# Engineering a nanobody against a DUF2190 protein

The target is a DUF2190 domain-containing protein from Sphingomonadales, and the sequence here may be just one domain of it.

Target: MQKKPILTLSVAAAEALTKNRFVSHDGSQTGAGEKAFGVAPYDVAAGEAAPLDVIGTTLLELGGTVTVGMGLKADASGRAVDHGGAGSLNARALQAGAIGDVVEAILIP

Starting nanobody (VHH): QVQLQESGGGSVQPGGSLTLSCAASGYDDDVLLEGWFRQAPGKENEGVAAILIGNGYTTYADSVKGRFTISRDNAKDTVYLRMNSLKPEDTAIYYCASLVLDEEELKVDEYWGQGTQVTVSS

Co-folded model of the target and the binder:
Amino acid sequence: MQKKPILTLSVAAAEALTKNRFVSHDGSQTGAGEKAFGVAPYDVAAGEAAPLDVIGTTLLELGGTVTVGMGLKADASGRAVDHGGAGSLNARALQAGAIGDVVEAILIP
Amino acid sequence: QVQLQESGGGSVQPGGSLTLSCAASGYDDDVLLEGWFRQAPGKENEGVAAILIGNGYTTYADSVKGRFTISRDNAKDTVYLRMNSLKPEDTAIYYCASLVLDEEELKVDEYWGQGTQVTVSS
């Protein structure tokens, strides 16, 4: 799996963050339909600096079935799911996959 | 065609102020970021300040925090860099740049202005 981040920015993790999931600007794991700031490339402990992929492509864990080009939002655990026209658009998939897969996606901060 | 037009560069004494402007035109797709980069003689290009268009988040190089302010007039597609307390170390060519999401190709395109010289000397 490859990714090509263009902009990486640090936030302080407000809670433990799971790799390849959406992270909000306040350092929390992004909740269902919420706007993400970026994606953590590895697990980050609460209180630690989290480097986030913000612009470019990143790797995202899927929370459901995704097709190429699909708009993505966060689920309750910060995984990528079909945007479905509701909630914040956080990325577009570059690869298809199913729940639990990790795919490349282009970020929309 | 996307075009970025910089203005506002010049010479000032240490402690002086300048404001750079970058007027953008031709955006057909979503703009993700607009920002300023600089290149001093003998050094690599470095990011100075940027604003994320979708959420308004701003970020700065450590060397300019508290002295420089980036802002954007969304109605004019114009980004500004207000530079206060200028130091000789701020002498560089300053470039405006934007990152644009190409929705058809699902890639990020980079656009750059021509650069404007800022010189800080006694």
């Amino acid at each position: 799996m490859q990714k090509k981040p263009i902009l990486t920015l640090s936030v302080a993790a407000a809670e433990a963050l799971t790799k390849n999931r959406f992270v909000s600007h306040d350092g929390s794991q992004t909740g269902a339909g919420e706007k993400a700031f970026g994606v953590a490339p590895y697990d980050v402990a609460a209180g630690e600096a989290a480097p986030l992929d913000v612009i470019g492509t990143t790797l995202l864990e899927l929370g459901g079935t995704v097709t190429v080009g699909m708009g993505l939002k966060a689920d309750a655990s910060g995984r990528a799911v079909d945007h479905g026209g509701a909630g914040s658009l956080n990325a577009r998939a570059l690869q298809a996959g199913a729940i639990g897969d990790v795919v490349e996606a282009i970020l929309i901060p | 065609q996307v075009q970025l037009q910089e203005s506002g560069g010049g010479s000032v004494q240490p402690g002086g102020s300048l404001t750079l402007s970058c007027a953008a035109s031709g955006y057909d797709d979503d703009v993700l970021l607009e920002g300023w980069f600089r290149q001093a003689p003998g050094k690599e290009n470095e990011g100075v300040a940027a604003i994320l268009i979708g959420n308004g988040y701003t970020t700065y190089a450590d060397s300019v925090k508290g002295r420089f302010t980036i802002s954007r007039d969304n109605a004019k597609d114009t980004v500004y860099l207000r530079m206060n307390s200028l130091k000789p170390e701020d002498t560089a060519i300053y470039y405006c740049a934007s990152l644009v999401l190409d929705e058809e190709e699902l890639k990020v395109d980079e656009y750059w202005g021509q650069g404007t010289q800022v010189t800080v000397s006694s």

Both chains are numbered sequentially, with no antibody numbering scheme. The site is a largely hydrophobic surface of strands and adjoining loops, including target I6, L9, F37, I55, I106 and I108, with a charged R92 alongside. All three nanobody CDRs reach it.

Every structure and binding outcome here is a computer prediction, with no lab measurement behind it. Each mutant is made from the best design so far, the incumbent, and compared with it. Changes always refer to nanobody residues.

## 1. E103Y and L106V

Both changes are in CDR3, where E103 forms a salt bridge with target R92, and L106 rests against target R92 and L94. The mutant is far inferior by the score. It has no reliable pose, so its contacts are unknown. Tyrosine gives up the negative charge and valine shortens the reach, either of which could loosen the hold around that arginine.

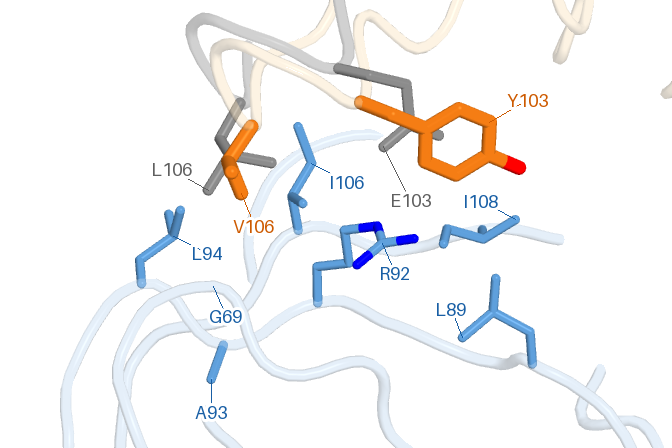
E103Y and L106V near target R92 and L94, with old side chains in gray, new ones in orange and target residues in blue. The close-ups each come from a single predicted structure, whose polar contacts are dashed; a bond that most other predictions lack is treated as absent in the text.

## 2. L101Y and L106V

L106V is now paired with a change at CDR3 L101, which lies against target I106 and I108. The modelled interface deteriorates sharply, and no placement is convincing. Tyrosine may suit those isoleucines less well than leucine, though L106V, shared with mutant 1, is also a suspect.

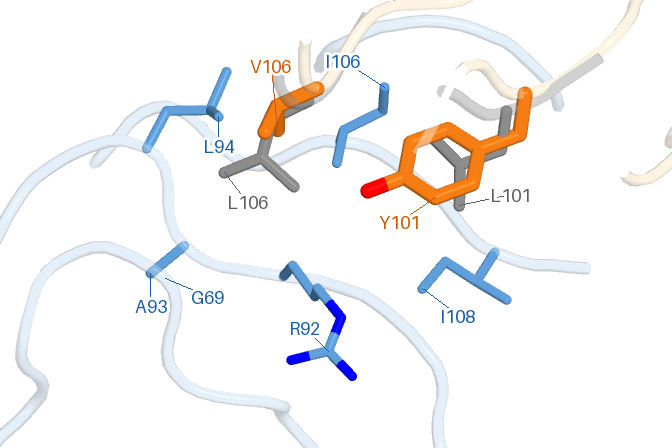
L101Y and L106V beside target R92, L94, I106 and I108.

## 3. L32Y, E103T and K107Q

CDR1 L32 touches target I55, E103 supplies the salt bridge, and CDR3 K107 only grazes target I106. This combination comes out far behind in the prediction, without a dependable pose. Losing the charge pair is one plausible cause, and the extra bulk at 32 is another.

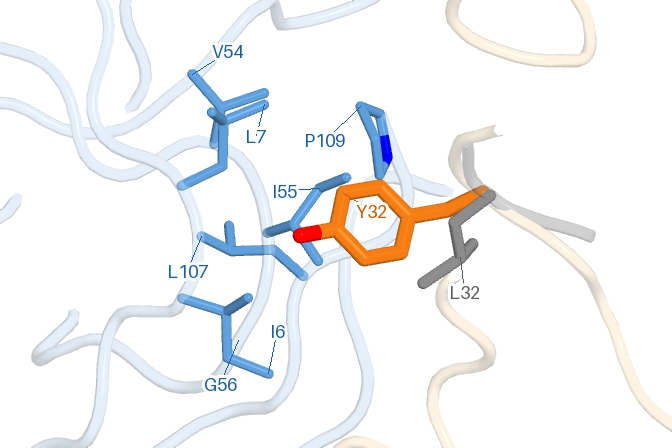
L32Y near target I55 and L107, with the mutant overlaid on the incumbent's pose.

## 4. L33M and D102R

L33 in CDR1 leans on target I55, while D102 in CDR3 has no lasting contact with the target. By the score, the pair is much inferior. M33 still meets target I55 and R102 makes no stable contact, so the contacts don't explain the drop. The charge reversal might disturb CDR3 indirectly.

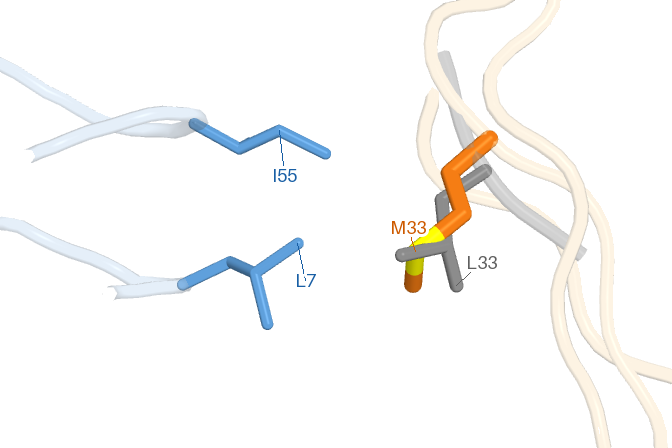
L33M next to target L7 and I55.

## 5. L32M and G54V

These changes replace L32, on target I55, and CDR2 G54, which just brushes target P109. The prediction puts the mutant well behind, with its position on the target unresolved. Methionine alters the shape of a hydrophobic contact and valine restricts the backbone, but their effects can't be separated.

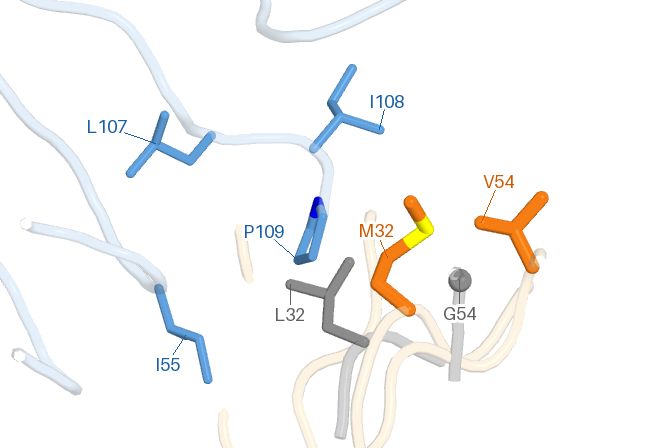
L32M and G54V with target I55, L107, I108 and P109.

## 6. Y57W and L106W

CDR2 Y57 sits against target L9, H25 and F37, and L106 covers target R92 and L94. With tryptophan at both positions, the modelled interface deteriorates badly. No trustworthy pose emerges, perhaps because one or both large rings crowd the interface.

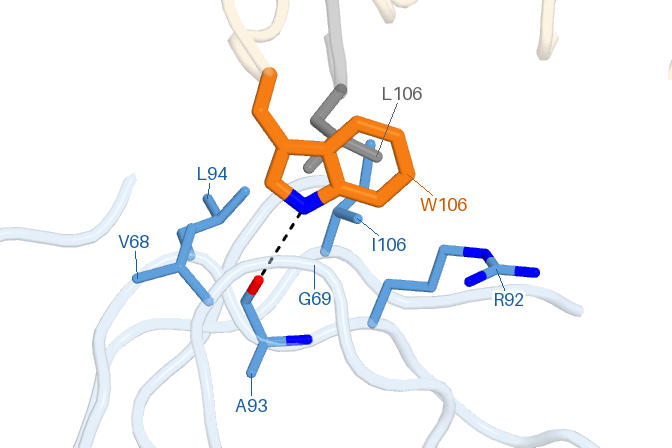
L106W among target G69, R92, A93 and L94.

## 7. L52W, L106G and V108F

CDR2 L52 contacts target F37 and I55, L106 contacts target R92 and L94, and CDR3 V108 nestles among target I6, I55 and I106. The result is far inferior by the score, and the docking is uncertain. Adding rings at two packed positions while deleting a side chain at another probably spoils the shape match.

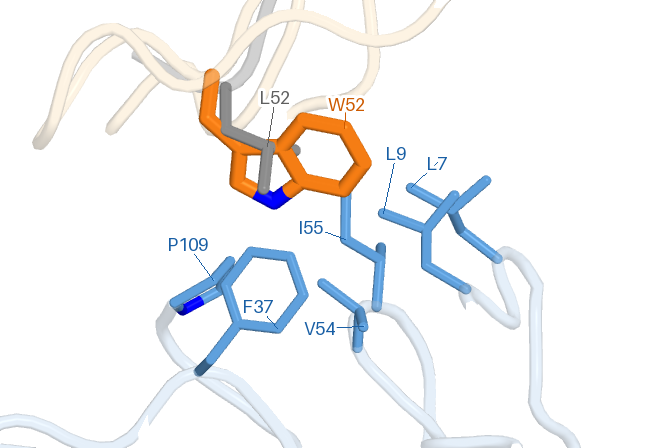
L52W near target F37 and I55, with the mutant superimposed on the incumbent's pose.

## 8. Y57F and L106F

Y57, against target L9, H25 and F37, loses only its hydroxyl, while L106, by target R92 and L94, becomes aromatic. The mutant falls a long way behind in the prediction and has no credible pose. Smaller and larger residues at 106 have now both appeared in poor mutants, suggesting that leucine's size matters, although it never changes alone.

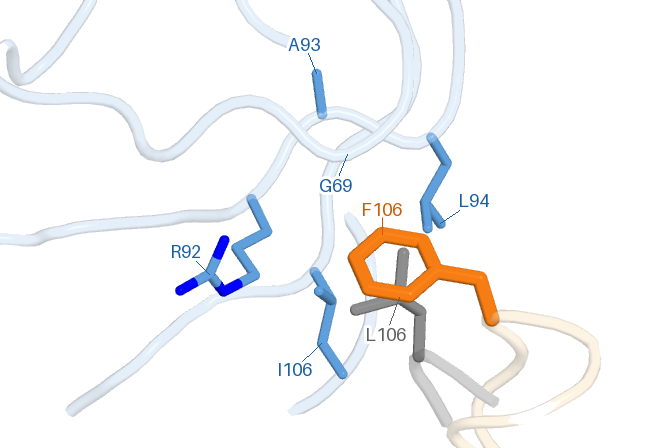
L106F beside target R92, L94 and I106.

## 9. L33F, T59D and E103Q

L33 touches target I55, CDR2 T59 skims target L9, and E103 pairs with target R92. The modelled interface deteriorates severely, leaving no pose worth interpreting. Glutamine keeps glutamate's shape without its charge, which again points to the salt bridge. A ring at 33 or an acid near the target's leucine could also be responsible.

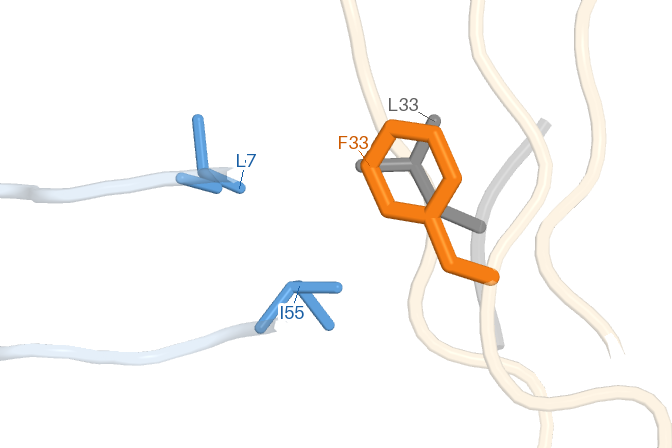
L33F alongside target L7 and I55.

## 10. L32K and L101K

Lysines replace L32, on target I55, and L101, on target I106 and I108. This mutant is inferior by a wide margin on the score, and it finds no settled placement. Burying charges against isoleucines is costly, which is a likely reason.

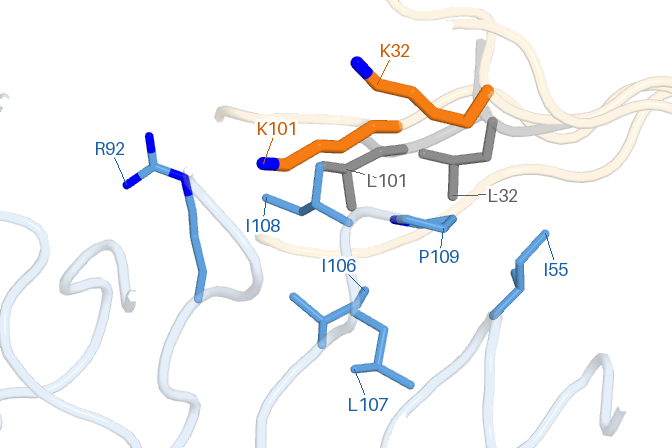
L32K and L101K near target I55, I106 and I108, with the mutant overlaid on the incumbent's pose.

## 11. L33M and V108I

L33 rests on target I55, and V108 lies among target I6, I55 and I106. The modelled interface improves, and this mutant becomes the incumbent, carrying both changes forward.

M33 stays on target I55. The nanobody's new I108 keeps target I6 and I106 but trades I55 for G56. Elsewhere, L32 moves from target I55 to target I108, and L106 leaves target R92 and gains G69, while E103 now lies against that arginine.

Modest hydrophobic changes seem to let the loops settle into a better fit. L33M is also in mutant 4, so the different outcomes presumably reflect D102R hurting, V108I helping, or both.

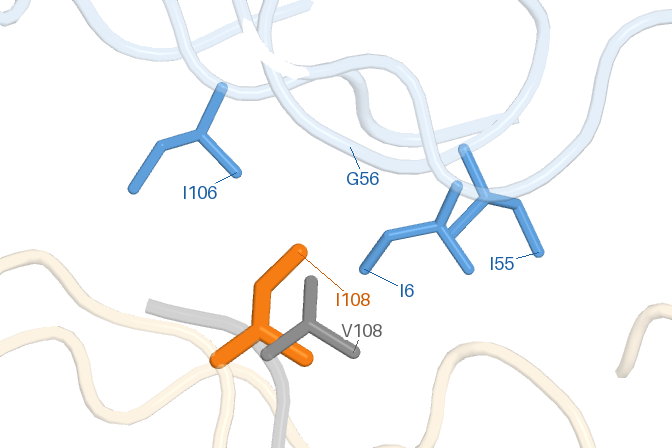
V108I with target I6, I55, G56 and I106.

## 12. L52V, N55F and L101Y

In the incumbent, L52 touches target I55 and P109, CDR2 N55 touches target P109, and L101 covers target I106 and I108. The mutant comes out far behind in the prediction.

The changed residues keep their partners, with F55 adding target K35 and F37, and Y101 adding target R92. However, L32 loses target I108, and Y57 loses target H25 and F37. The new phenylalanine may displace Y57, so a contact gained locally could cost better packing nearby.

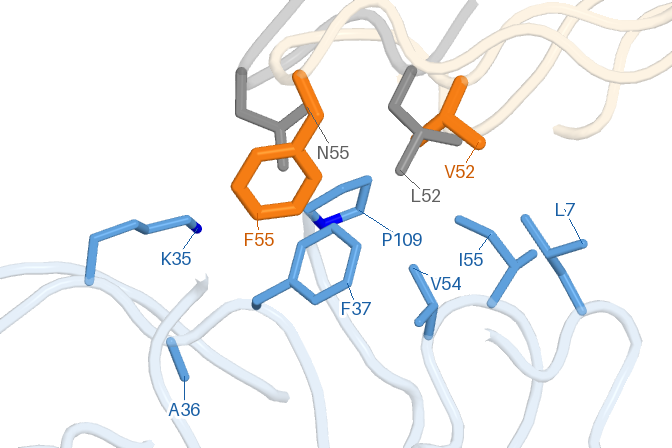
L52V and N55F near target K35, F37, I55 and P109.

## 13. L32M, G54P and L101P

L32 lies on target I108, G54 is at the fringe of target P109, and L101 meets target I106 and I108. By the score, the mutant is greatly inferior, and its pose is unreliable. Prolines constrain the backbone and could distort CDR2 or CDR3. L32M, also in mutant 5, may contribute.

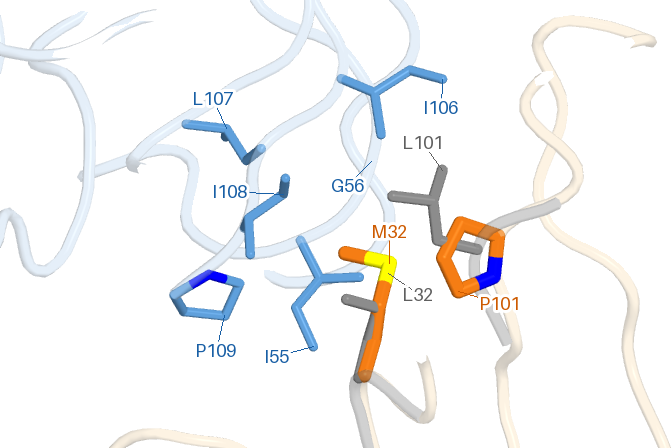
L32M and L101P near target I106 and I108, with the mutant superimposed on the incumbent's pose.

## 14. L32H, L52M and G54S

Here the changes fall on L32 at target I108, L52 at target I55 and P109, and G54, which hardly reaches target P109. The modelled interface deteriorates steeply, with no clear docking. Polar histidine may be a poor partner for isoleucine, and methionine may not reproduce leucine's branched fit.

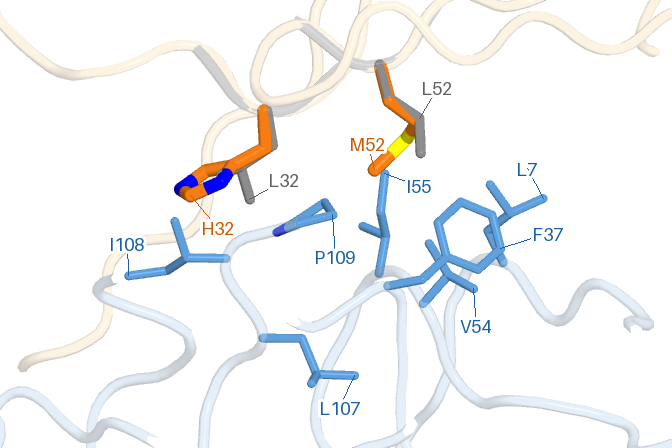
L32H and L52M around target I55, I108 and P109, with the mutant overlaid on the incumbent's pose.

## 15. G54I, Y57I and L99W

G54 brushes target P109, and Y57 contacts target L9, H25 and F37. CDR3 L99, on target I55 at the start, now sits on target I6. The mutant comes out ahead in the prediction and takes over as incumbent with all three changes.

I54 lightly touches target I108 and P109. I57 keeps target H25 and F37 but loses L9, which T59 now presses against. W99 stays on target I6, where its broad ring may bury more surface, though no change is isolated. Position 54 evidently need not be glycine, so the earlier drops can't be blamed simply on adding a side chain there.

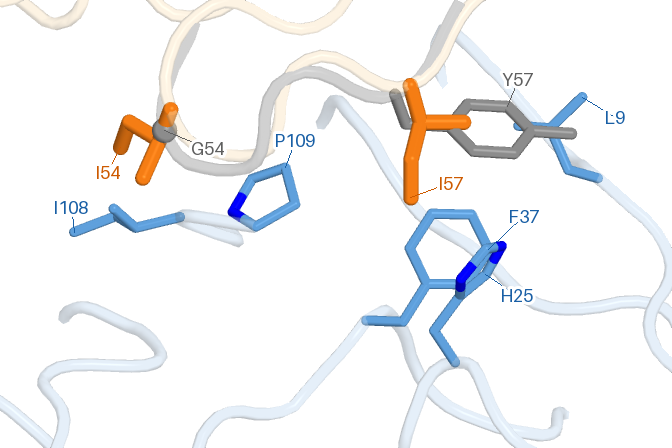
G54I and Y57I with target L9, H25, F37, I108 and P109.

## 16. I54R and I57Y

I54 makes only glancing contact with target I108 and P109, while I57 rests on target H25 and F37. This mutant is superior by the score, and both changes are kept.

R54 lies against target I108, plausibly using its long hydrocarbon stem while the charged tip stays in water. The restored Y57 regains target L9 and keeps H25 and F37. Either change could account for the gain.

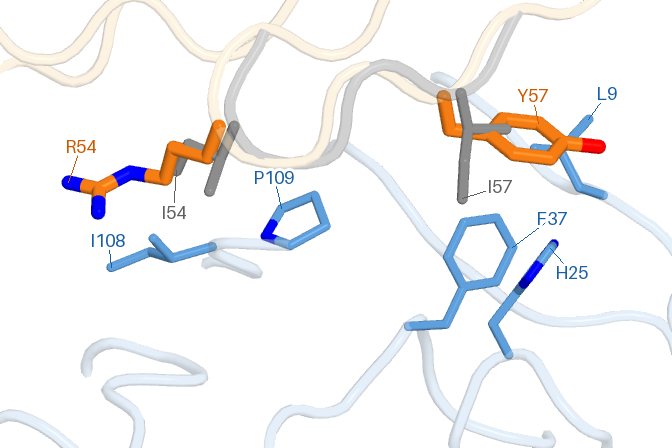
I54R and I57Y beside target L9, H25, F37 and I108.

## What this target wants

Mutant 16 is the best design overall. It differs from the start by L33M, G54R, L99W and V108I, is far superior by the score, and has a confidently predicted interface.

Final nanobody: QVQLQESGGGSVQPGGSLTLSCAASGYDDDVLMEGWFRQAPGKENEGVAAILIRNGYTTYADSVKGRFTISRDNAKDTVYLRMNSLKPEDTAIYYCASWVLDEEELKIDEYWGQGTQVTVSS

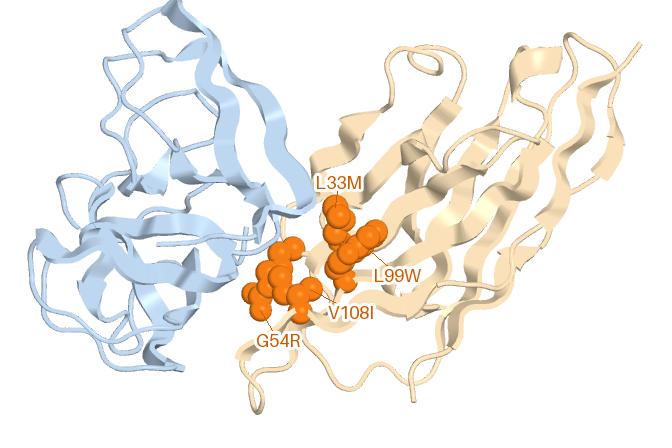
The final complex, with the target in pale blue, the nanobody in pale orange and side chains that differ from the start as orange spheres.

The predictions favor close hydrophobic packing from all three CDRs. In CDR1, that means leucine at 32 on target I108 and methionine at 33 on target L7 and I55. In CDR2, they favor leucine at 52 on target I55 and P109, a long side chain such as arginine at 54 on target I108, and tyrosine at 57 across target L9, H25 and F37. T59 also covers target L9.

In CDR3, the favored residues are tryptophan at 99 on target I6, leucine at 101 on target I106 and I108, leucine at 106 on target G69, and isoleucine at 108 against target I6, G56 and I106. Glutamate at 103 supplies the salt bridge to target R92.

The predictions disfavor mutants that remove that acid, reverse the charge at 102, or replace the leucines at 32, 52, 101 or 106. Added rings are tolerated at 99 but appear only in poor mutants at 32, 33, 52, 55, 101, 106 and 108. Since every mutant combines changes, these preferences are inferences about individual positions.